Scientist: Which surface of the target, a Cu-Zn family superoxide dismutase from Novosphingobium, does this nanobody cover? Here are the starting sequences, each numbered sequentially, with no antibody numbering scheme.

Target: MATANLTDGMGKSVGMARVEQTGTVMRLVAEVSGLSTGDHGIHLHTTGKCEAPAFASAGGHLNPSSHQHGSMNPAGPHLGDLPNVAVGADGKGALSFVLTGSAAELAASLLDADGTAVVVHASADDYKTDPSGNSGGRIACGVLNRPA

Nanobody: QVQLVESGGGVVQPGRSLRLSCAASGSISRIQIMGWYRQAPGKQRELVASILVANGKTNYADSVKGRFTISRDNSKNTMYLQMNSLKPEDTAVYYCYALVQLGSEGGYYEYENYWGQGTQVTVSS

Here is the predicted structure of the unmutated complex.
């Protein structure tokens, strides 16, 4: 299991994400708080670096197969593409998603030396528009780390 | 558990039409995305059409634009693919795909991808 503390561009904690393995299946779990109501894009990014405030250091979406963005895109999806996290009126949201691929391949991609960041976006992912689903700016970021 | 069942495949001459159906059943809270993939012998599956259930927006592979139309019946969790002006290169096994929300457990929306067993479409003169 690996976890990420999600912080916004001001350094405020806004949630957590983790990856869990059960048998051959790997699941991404995310919880967020203090965000605006509505759907927010959330993605796995190729570099485990979260330099505020824009989080450009995380790079693009995790994409070892050189696909385009989106599960509705015939040229997609990225490995790092996830369903939107739905944030309610209380500013909170949570999701769980079974990642595509074997747990061994996913672990090699997510927990290697260059690491992986979890990034939350300002707007909803449209599931089809390269490179980020028109999900807007990066408003929170956290690096996936194994437990100490 | 969720089950996707395709129907409507067959053998047709070039230029003719077929309509595929995919019925979703089981413990489904909501379907987020539905789509049709196809796989010809010796090739990988490719997405040919998809629909976002919440707003009805669609997307198509370039090879089928203008010929294929994806649609769904909201009341029955059934998706359709109308395939017009069929060509021999459309010959493939067609698979139904869905991104399904199984429910909320412990306050989480749980999502998983599901696939049908496939239906054969053969276009030959």

Colleague: It covers an exposed strand edge and neighboring loops. The binder's CDR3 pairs with the strand at target A94 and S96, while CDR1, CDR2 and nearby framework residues gather around target M72, P74 and Y127. All structures and outcomes here are computed predictions, without experimental confirmation. Each variant is compared with the reference, the best design so far.

Scientist: What does Y108I/Y111I do in CDR3?

Colleague: It is predicted to bind more weakly. In the reference, binder Y108 lies against target V29, E31, A94 and L95 and hydrogen-bonds to E31. Binder Y111 meets target P83 and pairs its backbone with S96. The variant has no reliable placement, so the effects of the two lost rings cannot be separated.

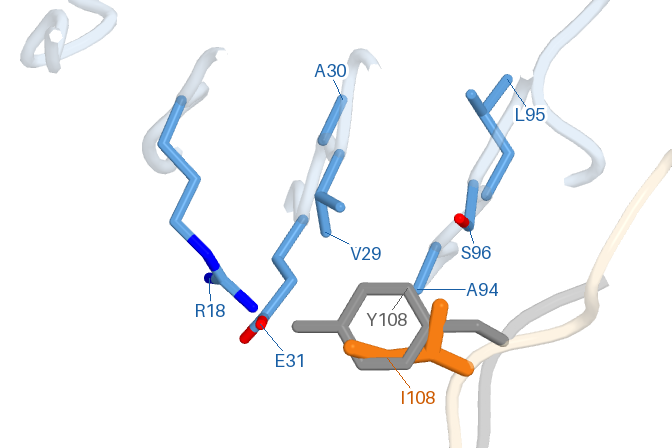
Y108I near target V29, E31, A94 and L95, with the old side chain gray, the new one orange and target residues blue. Each close-up shows one of several predicted models, with close polar atoms joined by dashes; the description keeps to bonds found in a majority of the models.

Scientist: And E112Y, further along that loop?

Colleague: Weaker binding is predicted. Binder E112 only grazes target V98. A ring could offer that valine more nonpolar surface, but the resulting complex is too uncertain to show what it does.

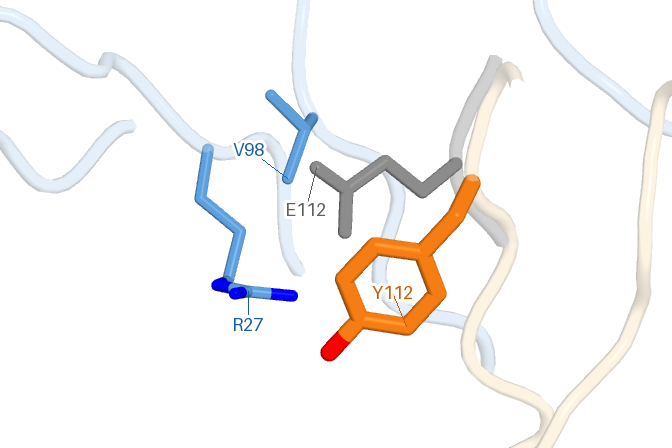
E112Y beside target R27 and V98.

Scientist: What about S50I in CDR2?

Colleague: This variant is expected to bind more weakly. Binder S50 touches target M72 and hydrogen-bonds to its backbone. Isoleucine is bulkier and has no hydroxyl, which plausibly accounts for the loss, though no dependable pose confirms it.

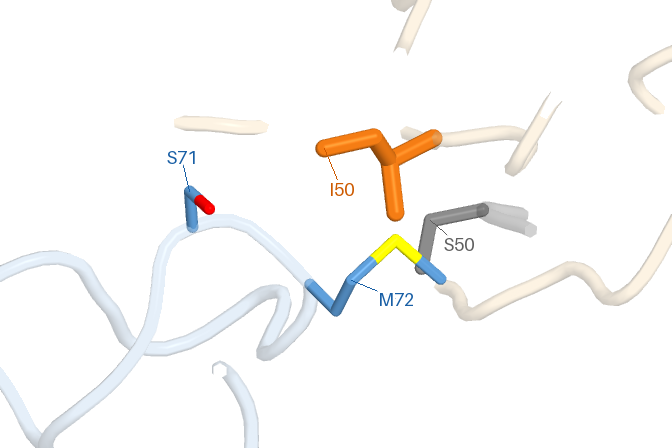
S50I beside target S71 and M72.

Scientist: How does Y108F fare?

Colleague: The prediction is weaker binding. Phenylalanine keeps the ring but lacks the hydroxyl that can bond to target E31. That bond may help in this design, but the variant's position on the target is unresolved.

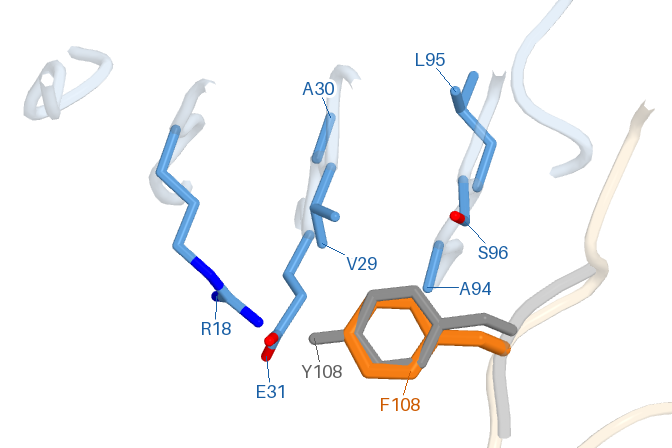
Y108F near target V29, E31 and A94.

Scientist: What happens with I51V/L52G/T58V/Y109N?

Colleague: Together they are predicted to weaken binding. Binder I51 and T58 make only glancing contacts, whereas L52 rests against target M72 and Y127, and Y109 touches target A86 while pairing with the strand. Glycine removes the leucine's nonpolar surface, a possible cost, but four replacements and an uncertain pose leave the cause open.

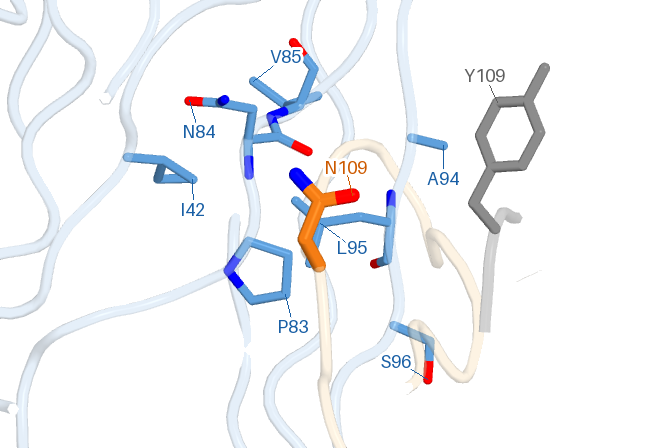
Y109N near target P83, N84 and A94, with the variant laid onto the earlier design's pose.

Scientist: And I33V/L52G/T58D/G107E?

Colleague: This set is also modelled as binding more weakly, with no trustworthy placement. Binder I33 in CDR1 shares target M72 and Y127 with L52, so shrinking both may leave that patch poorly covered. The new acids at binder 58 and 107, previously marginal contacts, could also contribute.

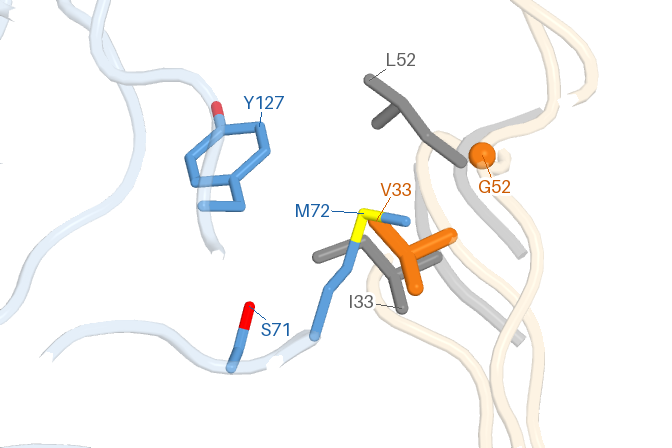
I33V and L52G near target M72 and Y127.

Scientist: What does G107P do alone?

Colleague: It is predicted to bind more weakly. Binder G107 just brushes target A94, shortly before the paired stretch of CDR3. Proline restricts the backbone and might disturb that approach, although the model gives no firm pose.

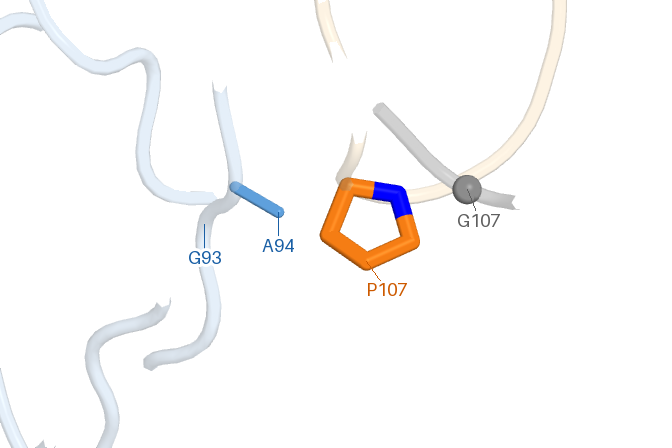
G107P near target G93 and A94, with the variant laid onto the earlier design's pose.

Scientist: What about Y109Q?

Colleague: It is predicted to bind far more tightly and becomes the reference. Binder 109 keeps its backbone bonds to target A94 and S96 but gives up the contact with A86, while binder Q32 gains contact with target Y127. Strand pairing needs no ring, and a slimmer polar side chain may let the nanobody settle better. The contacts alone hardly explain so large a gain.

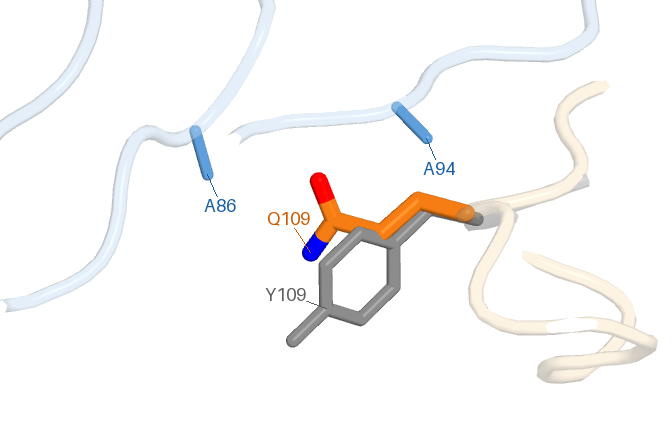
Y109Q beside target A86 and A94.

Scientist: From there, what does I33M/L52T/L99F/Y111M give?

Colleague: Much weaker predicted binding, and no credible pose. In the reference, binder I33 and L52 cover target M72 and Y127. Binder L99 and Y111 both meet target P83 and F97, and Y111 also touches L95 and pairs with S96 and V98. Both nonpolar patches are reshaped at once, so no single replacement can be blamed.

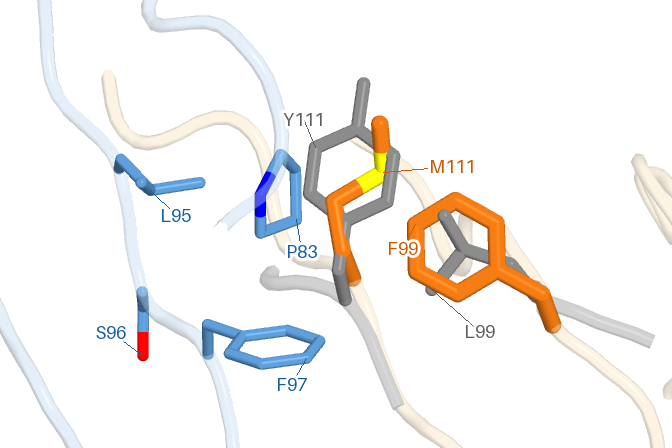
Y111M and L99F near target P83, L95 and F97.

Scientist: How about S50I/E110H?

Colleague: The pair is expected to bind more weakly. Binder H110 gains a hydrogen bond and closer contact with target S96, which glutamate only skimmed. Binder I50 still touches target M72 but loses the bond to its backbone. Binder Q32, L47 and A61 also lose contacts with target Y127, M72 and P74, respectively. Given the result for S50I alone, isoleucine is the likelier cause.

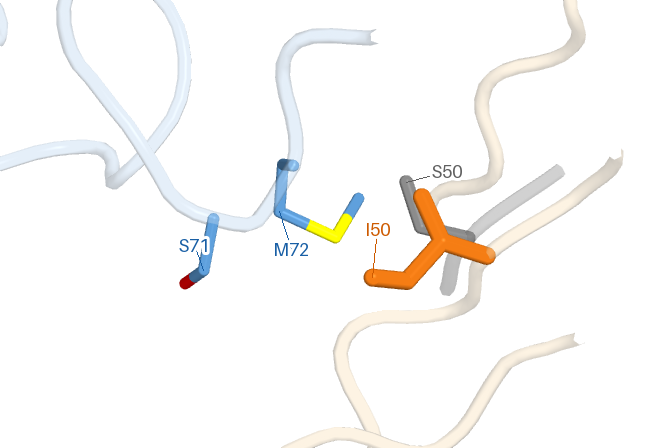
S50I next to target S71 and M72.

Scientist: And Q32N in CDR1?

Colleague: Predicted binding weakens. Binder Q32 lies against target Y127, while asparagine, one carbon shorter, hardly reaches it. The amide chemistry is the same, so the lost reach probably matters here.

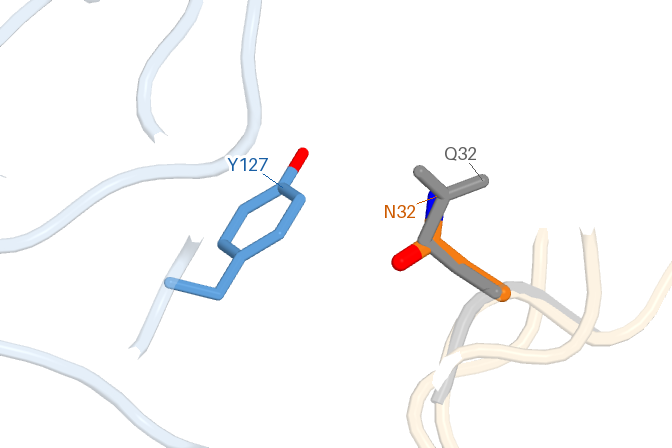
Q32N beside target Y127.

Scientist: What comes of S50Y/L52I/Q109L/E112Y?

Colleague: It is predicted to bind far more weakly, and its placement is unreliable. Binder 50 trades its small bonding side chain for a bulky ring beside target M72, and 52 branches nearer the backbone. Along the strand, 109 turns nonpolar and 112, now against target V98, takes the tyrosine that fared poorly alone. Any of these could contribute.

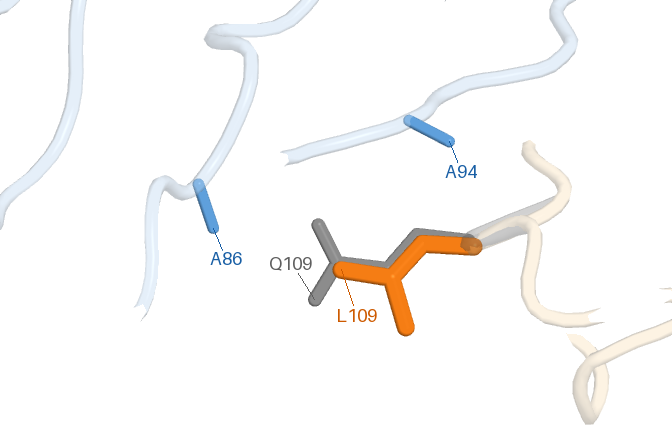
Q109L beside target A86 and A94.

Scientist: What about Q32L/Y108I?

Colleague: This variant is predicted to bind more tightly and takes over as the reference. Binder L32 keeps the contact with target Y127, offering its ring a nonpolar partner. Binder I108 stays against target A94, L95 and S96 but lets go of V29 and E31, hydrogen bond included. That bond is therefore dispensable in this background, despite the Y108F result. Isoleucine suits a strand conformation, but neither replacement can take the credit alone.

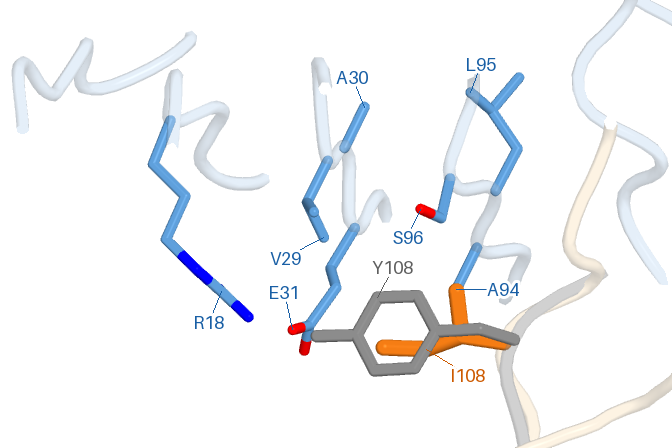
Y108I near target E31, A94, L95 and S96.

Scientist: How does S50D/Q109V compare?

Colleague: Far weaker binding is predicted. Binder V109 preserves the backbone bonds to target A94 and S96, but D50 has no lasting target contact, and binder A61 parts from target P74. Aspartate cannot ordinarily donate a hydrogen bond as serine does, and its charge suits a methionine neighbor poorly. That points toward position 50 without clearing the valine.

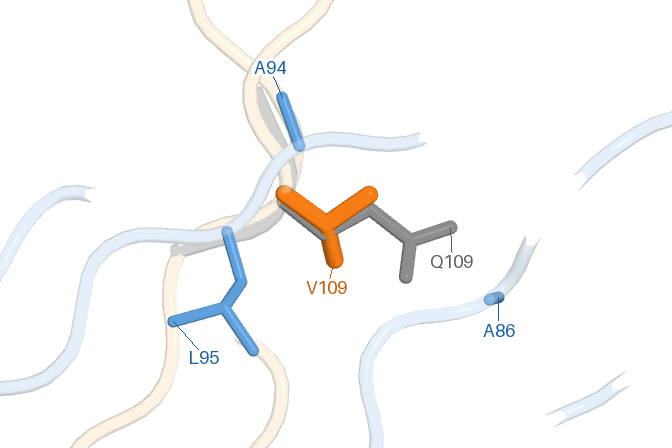
Q109V near target A86, A94 and L95.

Scientist: And L32I/I51G/L52I/E112D?

Colleague: The model predicts much weaker binding and cannot place the nanobody with confidence. The isoleucines alter the shapes facing target Y127 and M72, and aspartate shortens the reach toward target V98. Binder I51 scarcely meets the target, but glycine there could loosen CDR2 itself. These possibilities cannot be told apart.

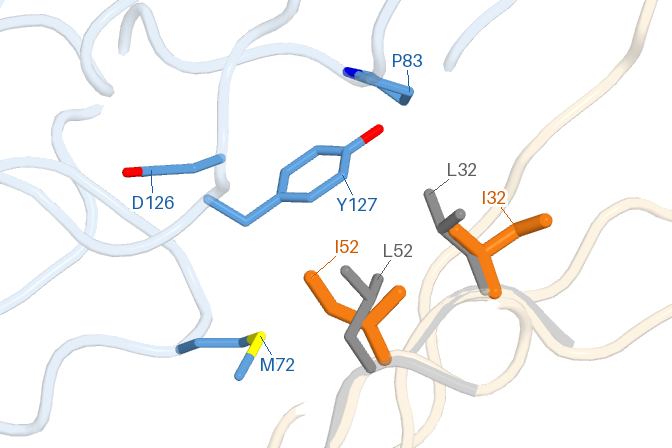
L52I and L32I near target M72 and Y127.

Scientist: What does K57D/E105T/G107Y/E112Q do?

Colleague: It is predicted to bind more tightly, making it the new reference. Binder K57 only brushed target M72, whereas D57 forms a salt bridge with target K128. Binder Y107 lies against target A94, which glycine hardly touched. Binder Q112 keeps the contact with target V98, position 105 still has no stable partner, and binder L32 loses target Y127. The charge pair and added surface are plausible reasons, though neither is tested alone.

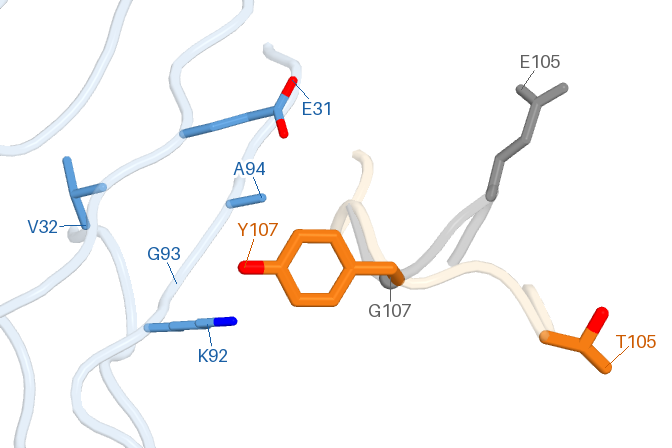
G107Y and E105T near target E31, K92 and A94.

Scientist: What about L52K/Q101R/Y107F/Y111V?

Colleague: That combination is expected to bind more weakly. Binder K52 and F107 keep their predecessors' contacts, and R101 newly grazes target N84 and A86. Binder V111 retains target P83 and L95 and adds F97, but loses backbone pairing with V98, while binder L99 leaves F97. Binder I108 gains target V29, and binder E110 forms a salt bridge with target R27. The shorter pairing, or a charge beside target M72, may outweigh those gains.

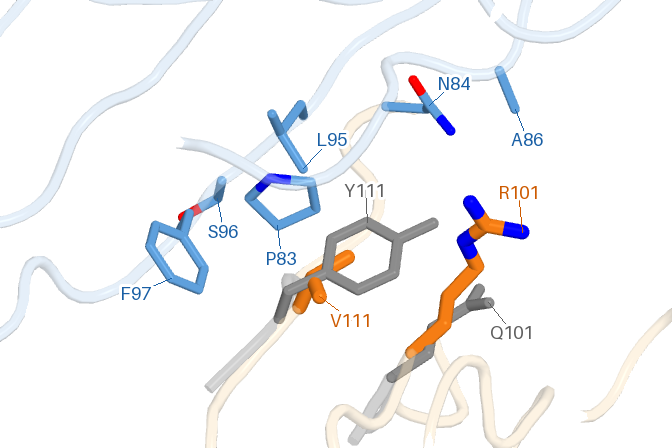
Y111V and Q101R near target P83, N84, A86 and F97.

Scientist: Which design comes out best overall?

Colleague: The one carrying Q32L/K57D/E105T/G107Y/Y108I/Y109Q/E112Q. It is predicted to bind far more tightly than the start, with a confidently modelled interface.

Final nanobody: QVQLVESGGGVVQPGRSLRLSCAASGSISRILIMGWYRQAPGKQRELVASILVANGDTNYADSVKGRFTISRDNSKNTMYLQMNSLKPEDTAVYYCYALVQLGSTGYIQEYQNYWGQGTQVTVSS

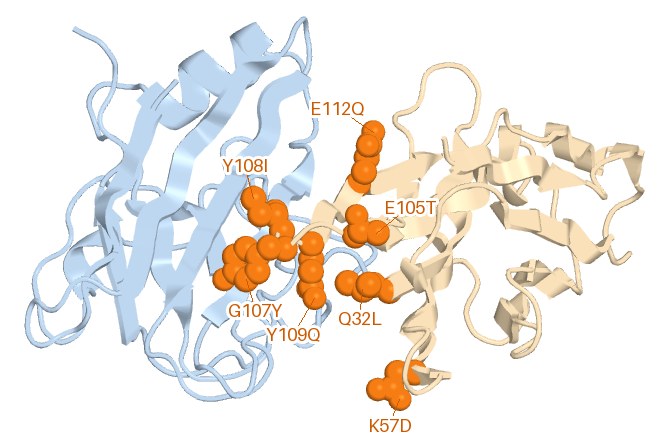
The whole final complex, with the target pale blue, the binder pale orange and side chains that differ from the start as orange spheres.

Scientist: So what does this target want from a binder?

Colleague: The predictions favor backbone pairing with target A94, S96 and V98 through binder 109 and 111. Glutamine in place of tyrosine at 109 is the clearest single gain. Ring or aliphatic side chains at binder Y107, I108, L99 and Y111 cover target A94, L95, P83 and F97, with polar Q112 and N113 beside target V98 and F97.

At the loops, they favor nonpolar binder I33, L47, L52 and A61 around target M72, P74 and Y127, with small S50 and polar N59 bonding to the M72 backbone. The best design also sets an acid at binder 57 opposite target K128.

They disfavor bulk or charge at binder 50, asparagine at 32, proline at 107 and tyrosine at 112. Every variant replacing L52 or Y111 also ranks lower, though always alongside other changes, so keeping those two is the cautious choice.